Side-chain changes in a nanobody against an RNA methyltransferase

The target is an RNA methyltransferase from the Terrabacteria group: MAYDEDLAERVREALAAERDRAEKAMFGGLAVLLGGRMAVAVSGSGGLMVRVDPDEALGLLERPDVGPVVMRDRPTRGWVLVAPAALTDDDELRGWVERGAREARRAAPPARGRRPRGGGQR

The starting nanobody, numbered sequentially like the target, is: QVQLQESGGGLVQAGGSLRLSCAASGSISSFSYVGWYRQAPGKEREFVAAIFRSGDTLYRDSVKGRFTISRDNAKNTVYLQMNSLKPEDTAVYYCAAYTSRGMFGTIYWGQGTQVTVSS

The two are predicted to dock like this:
């Protein structure tokens, strides 16, 4: 798989204490999931995609070395791309990884036991 | 390989205007977005503006209303029109192009063009 192996190992170390952690290698990157939801992804270019609160995403673009993430040729509000230059310091990397982890566990929709049963239930 | 070439930088007085250009070696329509970042001496690089293949645009707050990003597919070029320039806008401006495959992608950088705004 084409992703930065050194960055991936640093991400694993930052998430070592997280439960229900999974990795999914994909073309162009490595996704790290917590509780079945993507928290961060290591890009093949060496950057880190980080799940964020959609209401904060535009403000985060004001931070250095942070850029938009694209889906279907348009910006997505639930993610930012953090360039490698912002990740050389382990404390900064850990801060970004912890943000993604928090959002993966907090921003997920409430679990619904059935489908549909309508799903929308309580 | 993707190559990006910026031009249009220079010295300008505060309140003035410049237009930056970014020419790509490949088709500009093949990128998910093309945009601009800038880096002032001693500071980290920051996002400025982007135009997405969808036609959507995105700007950092401090440049909204002053800067306009646009695209000319026939000339294979992206432009950044910078009006009402302030000394704080002084930086090297880098063109950036993003290709994606699904959620993941690669960002390519130009060599940069200097913009200096004197007071």
């Amino acid at each position: 798989m084409a992703y930065d192996e050194d960055l991936a190992e640093r991400v694993r170390e930052a998430l070592a204490a997280e439960r229900d952690r999974a990795e999914k290698a994909m073309f162009g990157g490595l996704a790290v999931l917590l509780g079945g939801r993507m928290a961060v992804a290591v890009s093949g270019s060496g950057g880190l995609m980080v799940r964020v609160d959609p209401d904060e995403a535009l403000g985060l673009l004001e931070r250095p070395d942070v850029g938009p993430v694209v889906m279907r040729d348009r910006p997505t509000r639930g993610w930012v791309l953090v360039a490698p230059a912002a990740l050389t310091d382990d404390d900064e990397l850990r801060g970004w990884v912890e943000r993604g982890a928090r959002e993966a566990r907090r921003a997920a929709p409430p679990a619904r036991g059935r489908r549909p049963r309508g799903g929308g239930q309580r | 390989q993707v190559q990006l070439q910026e031009s249009g930088g220079g010295l300008v007085q505060a309140g003035g205007s410049l237009r930056l250009s970014c020419a790509a070696s490949g088709s500009i329509s093949s990128f998910s977005y093309v945009g601009w970042y800038r880096q002032a001496p001693g500071k980290e690089r920051e996002f400025v503006a982007a135009i997405f293949r969808s036609g959507d645009t995105l700007y950092r707050d401090s440049v909204k209303g002053r800067f306009t990003i646009s695209r000319d597919n026939a000339k294979n070029t992206v432009y950044l029109q910078m009006n009402s320039l302030k000394p704080e806008d002084t930086a090297v401006y880098y063109c950036a192009a993003y290709t994606s495959r699904g959620m993941f992608g690669t960002i390519y950088w130009g060599q940069g063009t200097q913009v200096t705004v004197s007071s």

Every structure and every effect on binding described here comes from a model's prediction of the interface, and none has been measured.

What happens when the binder's CDR3 takes Y98→R and F104→H together? Predicted binding is weaker. Y98 rests on target V70, and F104 lies against target M26, G28, G29, A41 and M49. The variant cannot be placed reliably, so its contacts are unknown. Charged or polar side chains probably suit these largely nonpolar surfaces less well, though either change could be responsible.

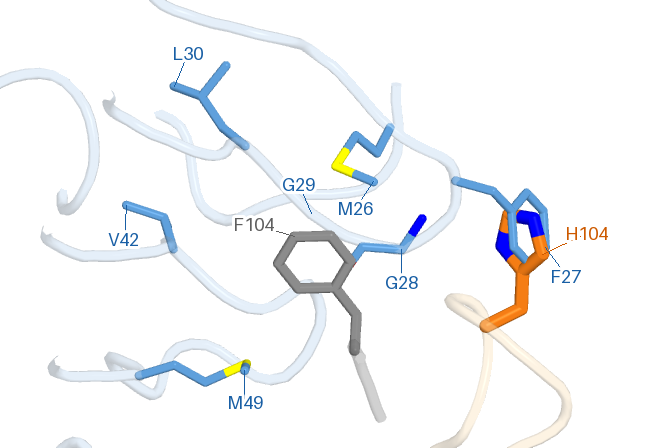
F104→H, laid onto the earlier pose near target M26, G28, G29 and M49, with the old side chain gray, the new one orange and target residues blue. Throughout, dashed lines are the polar contacts of just the one model drawn; the text counts only contacts that most of the models share.

How does the design fare with T57→L in CDR2 and M103→F in CDR3? It is a far better predicted binder, and both changes enter the working design. Position 57 has no lasting contact with the target before or after. F103 keeps methionine's contacts with target M38, M49, M71 and W79 and adds A41. A rigid ring plausibly fills this methionine-rich pocket better than a flexible chain, although an indirect contribution from L57 remains possible.

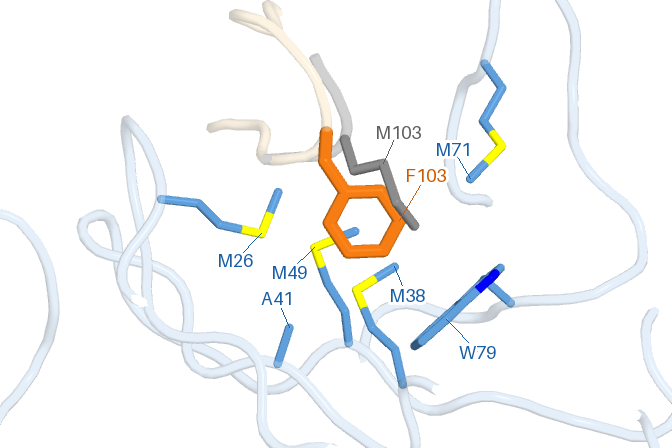
M103→F among target M38, A41, M49, M71 and W79.

What about the neighboring ring, with F104→V alone? Predicted binding is weaker, and F104 stays. Valine still meets target G28, G29, S43 and M49 but loses M26, L30 and A41. Both side chains are hydrophobic, so the likely difference is reach and shape: a flat ring can spread over the backbone that glycines leave exposed, while a short branched chain covers less of it.

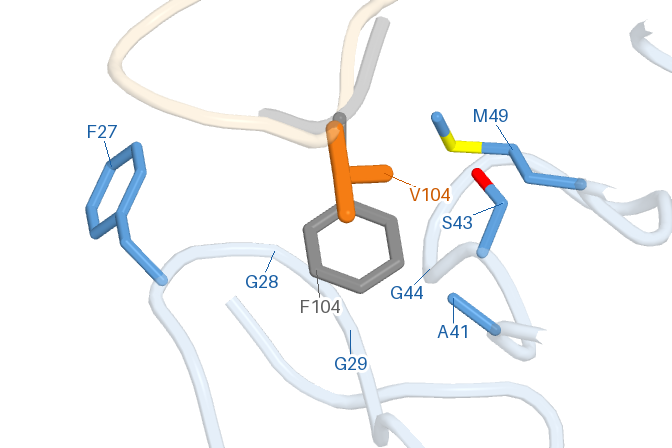
F104→V beside target G28, G29, A41, S43 and M49.

Suppose S54→H in CDR2 comes with G105→L in CDR3: what then? The variant is a much poorer predicted binder. Histidine stays against target D73 and R74 but loses serine's hydrogen bonds to the D73 backbone. L105 reaches target L81 and gives up glycine's backbone hydrogen bond to target S45. The whole binder also shifts: F52 leaves target D73, and F103 leaves target M71 and W79. New contacts, such as F103 with target G29, apparently do not make up the loss.

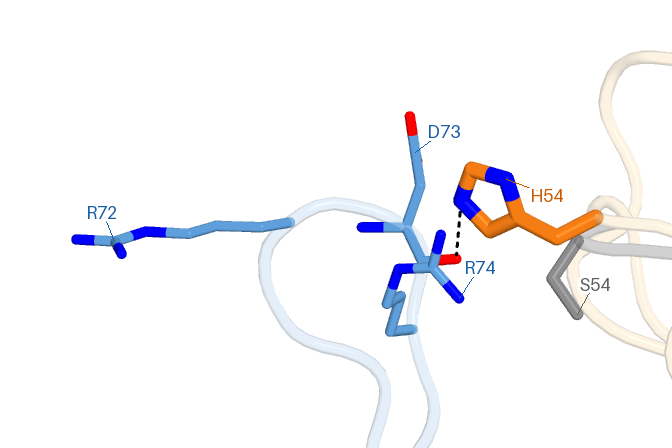
S54→H near target R72, D73 and R74, with the old binder laid onto the new pose.

Where do Y33→M in CDR1 and L58→H in CDR2 lead? To far weaker predicted binding. In the working design, Y33 sits on target P68 and V70, while binder L58 touches target L61 and P68. No dependable arrangement emerges for the variant. Aromatic rings and leucines both fit well against proline, so removing the ring or adding polarity may spoil the fit around P68.

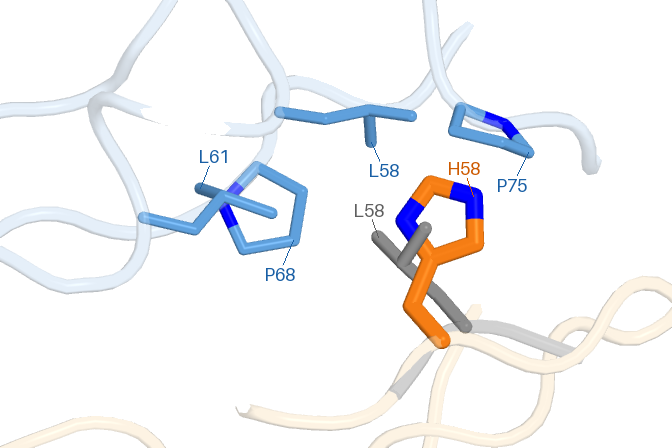
Binder L58→H beside target L58, L61, P68 and P75.

What do T99→R and S100→A, both in CDR3, do? They make predicted binding stronger, and the working design takes both. Neither position holds a steady contact with the target in either form. Elsewhere, F104 loses target L30, I107 draws away from target L81, and binder D61 comes near the similarly charged target E62. These contacts do not explain the gain; an effect on the loop's shape is only a guess.

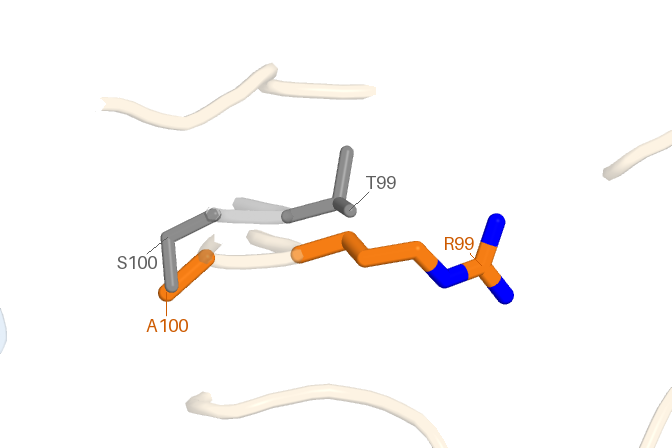
T99→R and S100→A, with no target residue near enough to be drawn.

How does the binder respond to L58→K by itself? It becomes a far poorer predicted binder. Leucine lies against target L61 and P68, whereas the lysine variant has no trustworthy placement. This time the change is isolated. The probable cost is putting a charged group, which prefers water, against a hydrophobic patch.

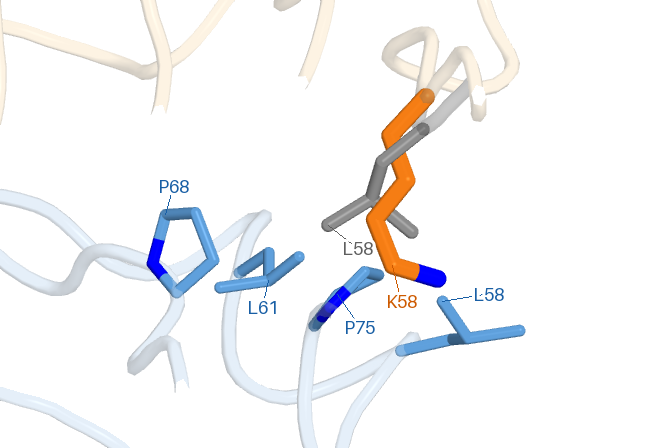
Binder L58→K near target L58, L61, P68 and P75.

What is the effect of pairing Y33→F with S54→D? Predicted binding is much weaker. Y33 covers target P68 and V70, and S54 hydrogen-bonds to the backbone of target D73 while touching R74. The variant's position is too uncertain to show what replaces these contacts. One change removes only a hydroxyl, the other brings a negative charge near D73, and this pair alone cannot tell us which matters.

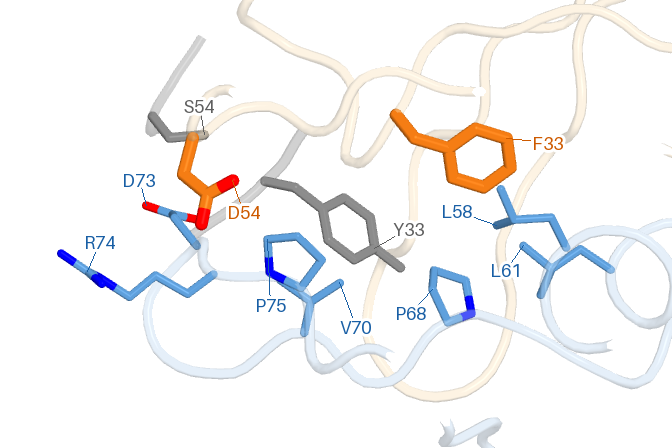
Y33→F and S54→D with target P68, V70, D73 and R74.

And if F103→M is combined with F104→Y? The result is a far poorer predicted binder. Methionine at 103 loses target A41. Y104 keeps most of phenylalanine's contacts, loses target S43 and adds a hydrogen bond to the backbone of target A31. A new hydrogen bond need not be a net gain: burying the hydroxyl may cost more than the bond returns, or the missing ring at 103 may dominate.

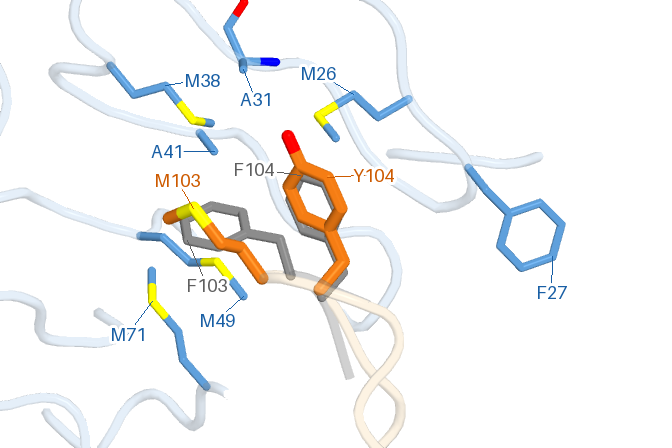
F103→M and F104→Y among target M26, A31, M38, A41 and M49.

What follows from G105→H alone? Far weaker predicted binding. Histidine keeps the backbone hydrogen bond to target S45, adds contacts with target M49, V70 and L81, and hydrogen-bonds to the V70 backbone. But Y98 loses target V70, binder R45 loses its backbone bond to target D65, and F103 leaves target W79 while picking up M26, F27 and G28. As in the leucine variant, bulk at 105 seems to push F103 out of place.

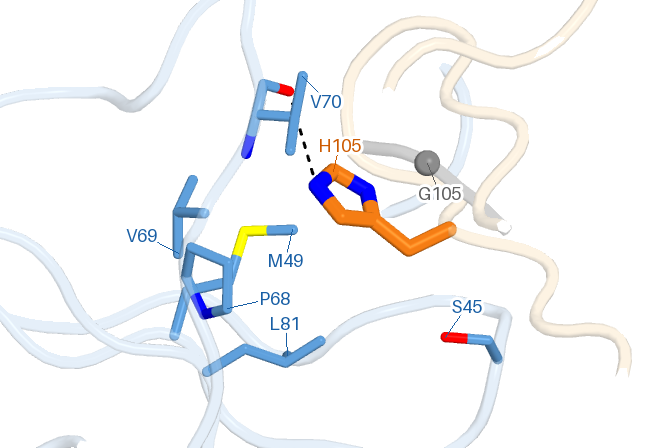
G105→H near target S45, M49, V70 and L81.

How do F52→I in CDR2 and F103→W in CDR3 turn out? This variant is a much poorer predicted binder. I52 retains target V70, D73 and P75 but loses P68 and R74, and nearby S54 loses its backbone-to-backbone bond with D73 and its contact with R74. W103 gains target M26 but loses A41 and M49. Isoleucine may be too small for its site, tryptophan too large for its own, or both.

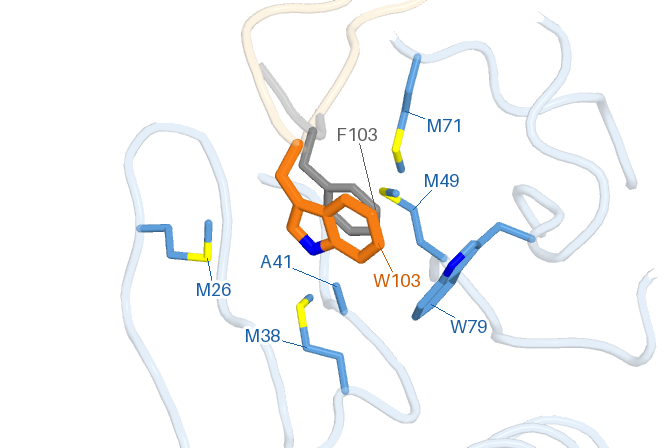
F103→W among target M26, M38, A41, M49, M71 and W79.

What does D56→W do in CDR2? Predicted binding is weaker. Aspartate forms a salt bridge with target R74 and touches P75. Tryptophan lies against both residues but carries no charge, which suggests that extra surface here is worth less than a negative partner for the arginine. Binder S54 also loses its contact with R74.

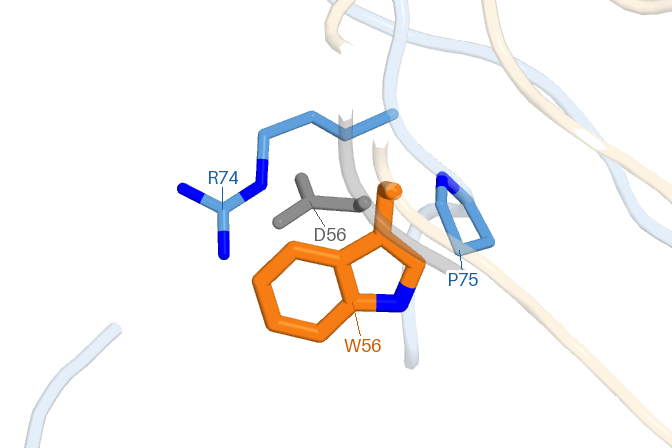
D56→W beside target R74 and P75.

What should we expect from S54→D together with D56→T? Predicted binding is about the same, and the working design is unchanged. T56 keeps target P75 but loses the salt bridge to R74. D54 now makes that bridge and preserves the backbone-to-backbone bond with target D73, so the charge can apparently come from either position. Since D54 is tolerated here, suspicion for the earlier loss moves toward Y33→F, although that variant also had aspartates at both 54 and 56, which may repel each other.

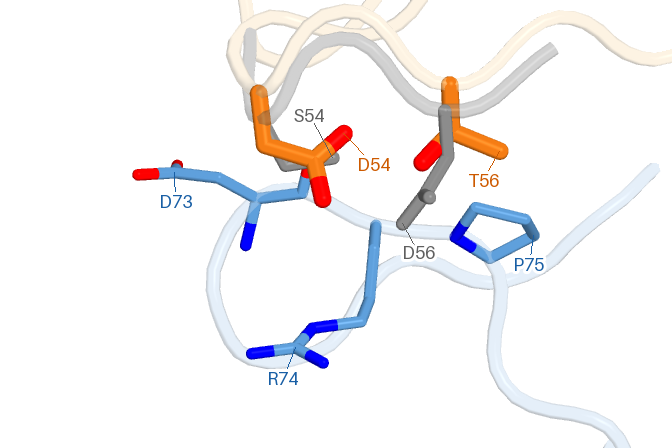
S54→D and D56→T with target D73, R74 and P75.

How does binder L58→F compare with the working design? Its predicted binding is far weaker. Leucine's fit against target L61 and P68 gives way to a complex that cannot be modelled with confidence. Phenylalanine is hydrophobic too, so polarity cannot be the whole story at this position. Taken with the histidine and lysine variants, the result suggests that leucine's size and shape matter.

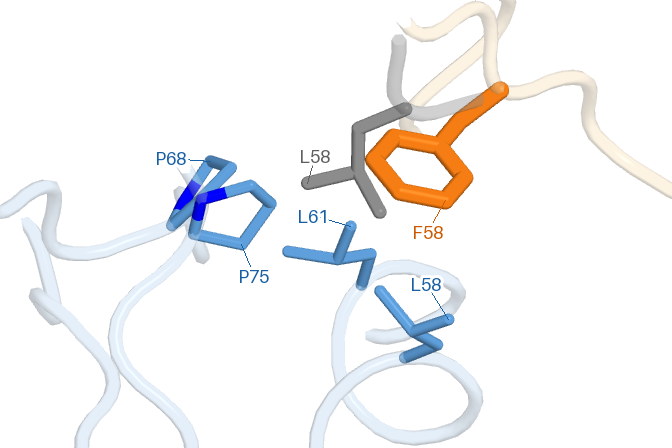
Binder L58→F next to target L58, L61, P68 and P75.

What comes of Y33→I in CDR1? A much poorer predicted binder. Tyrosine spans target P68 and V70, and with isoleucine the model settles on no reliable placement. Hydrophobicity alone seems insufficient. The methionine and phenylalanine variants fit a preference for the whole tyrosine, hydroxyl included, though each carries a second change.

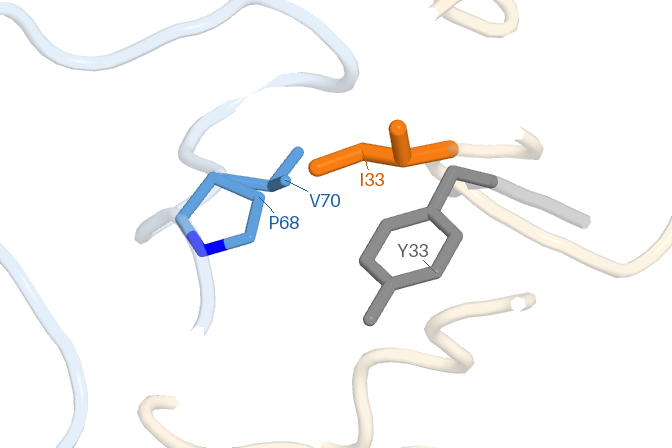
Y33→I beside target P68 and V70.

What if D56→T is paired with F103→M? Predicted binding is far weaker. T56 touches target P75 but drops the salt bridge to R74, and here there is no D54 to take it over. M103 keeps target M38 and M49 and gains M26, but loses A41, M71 and W79. Both losses plausibly contribute, and their shares cannot be separated.

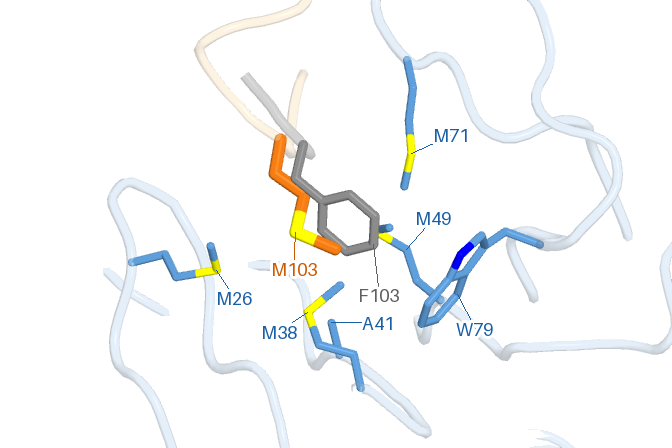
F103→M among target M26, M38, A41, M49, M71 and W79.

How does I107→H in CDR3 fare? Predicted binding is stronger, and the change joins the working design. Isoleucine and histidine alike only graze target L81, so the contacts offer no explanation. A more polar side chain may simply suit this position at the edge of the interface.

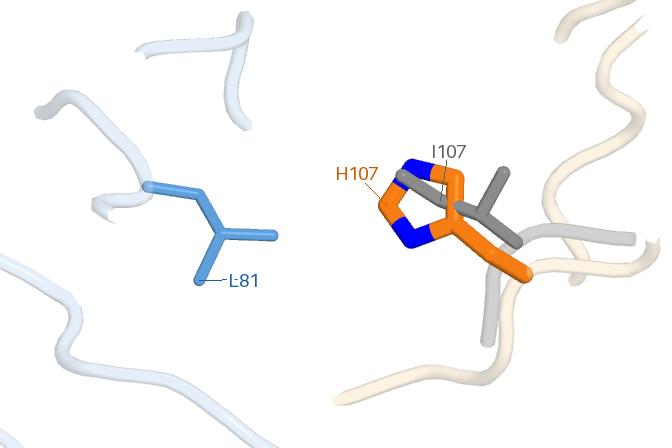
I107→H near target L81.

The best design overall carries T57→L, T99→R, S100→A, M103→F and I107→H. It is a far better predicted binder than the start, and its interface is modelled with confidence.

Its sequence is: QVQLQESGGGLVQAGGSLRLSCAASGSISSFSYVGWYRQAPGKEREFVAAIFRSGDLLYRDSVKGRFTISRDNAKNTVYLQMNSLKPEDTAVYYCAAYRARGFFGTHYWGQGTQVTVSS

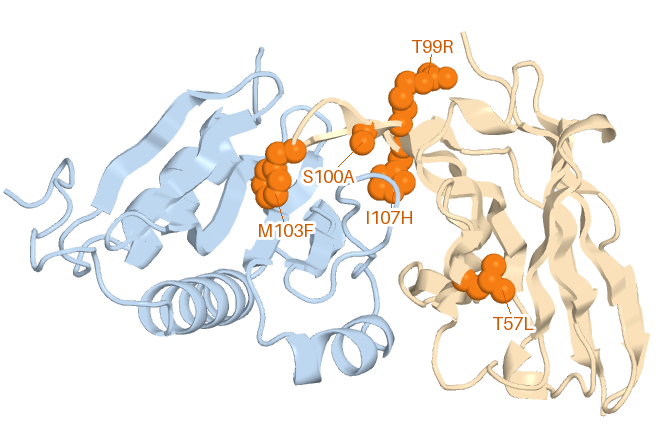
The whole final complex, with the target pale blue, the binder pale orange and the side chains that differ from the start as orange spheres.

So what does this target want from a binder? In CDR3, the predictions favor phenylalanine at both 103 and 104, the first among target M38, A41, M49, M71 and W79, the second over target M26, G28, G29 and their neighbors. They favor glycine at 105, whose backbone bonds to target S45 and seems to leave the rings undisturbed. Around target P68, they favor tyrosine at binder position 33 and leucine at 58. F52 and Y98 also look worth keeping against target V70, though each is changed only alongside another residue.

On the polar side, the predictions favor backbone hydrogen bonding from position 54 to target D73 and an aspartate, at 56 or alternatively 54, to pair with target R74. Salt bridges from binder R53 to target D73 and from binder R60 to target E62 are also modelled, but remain untested. The changes to avoid are bulk at 105, a smaller or more polar residue at 104, a charge or ring at 58, replacement of Y33, and anything that leaves R74 without a negative partner. Away from the main contacts, the predictions favor H107 and the pair R99 and A100, for reasons the modelled interface does not reveal.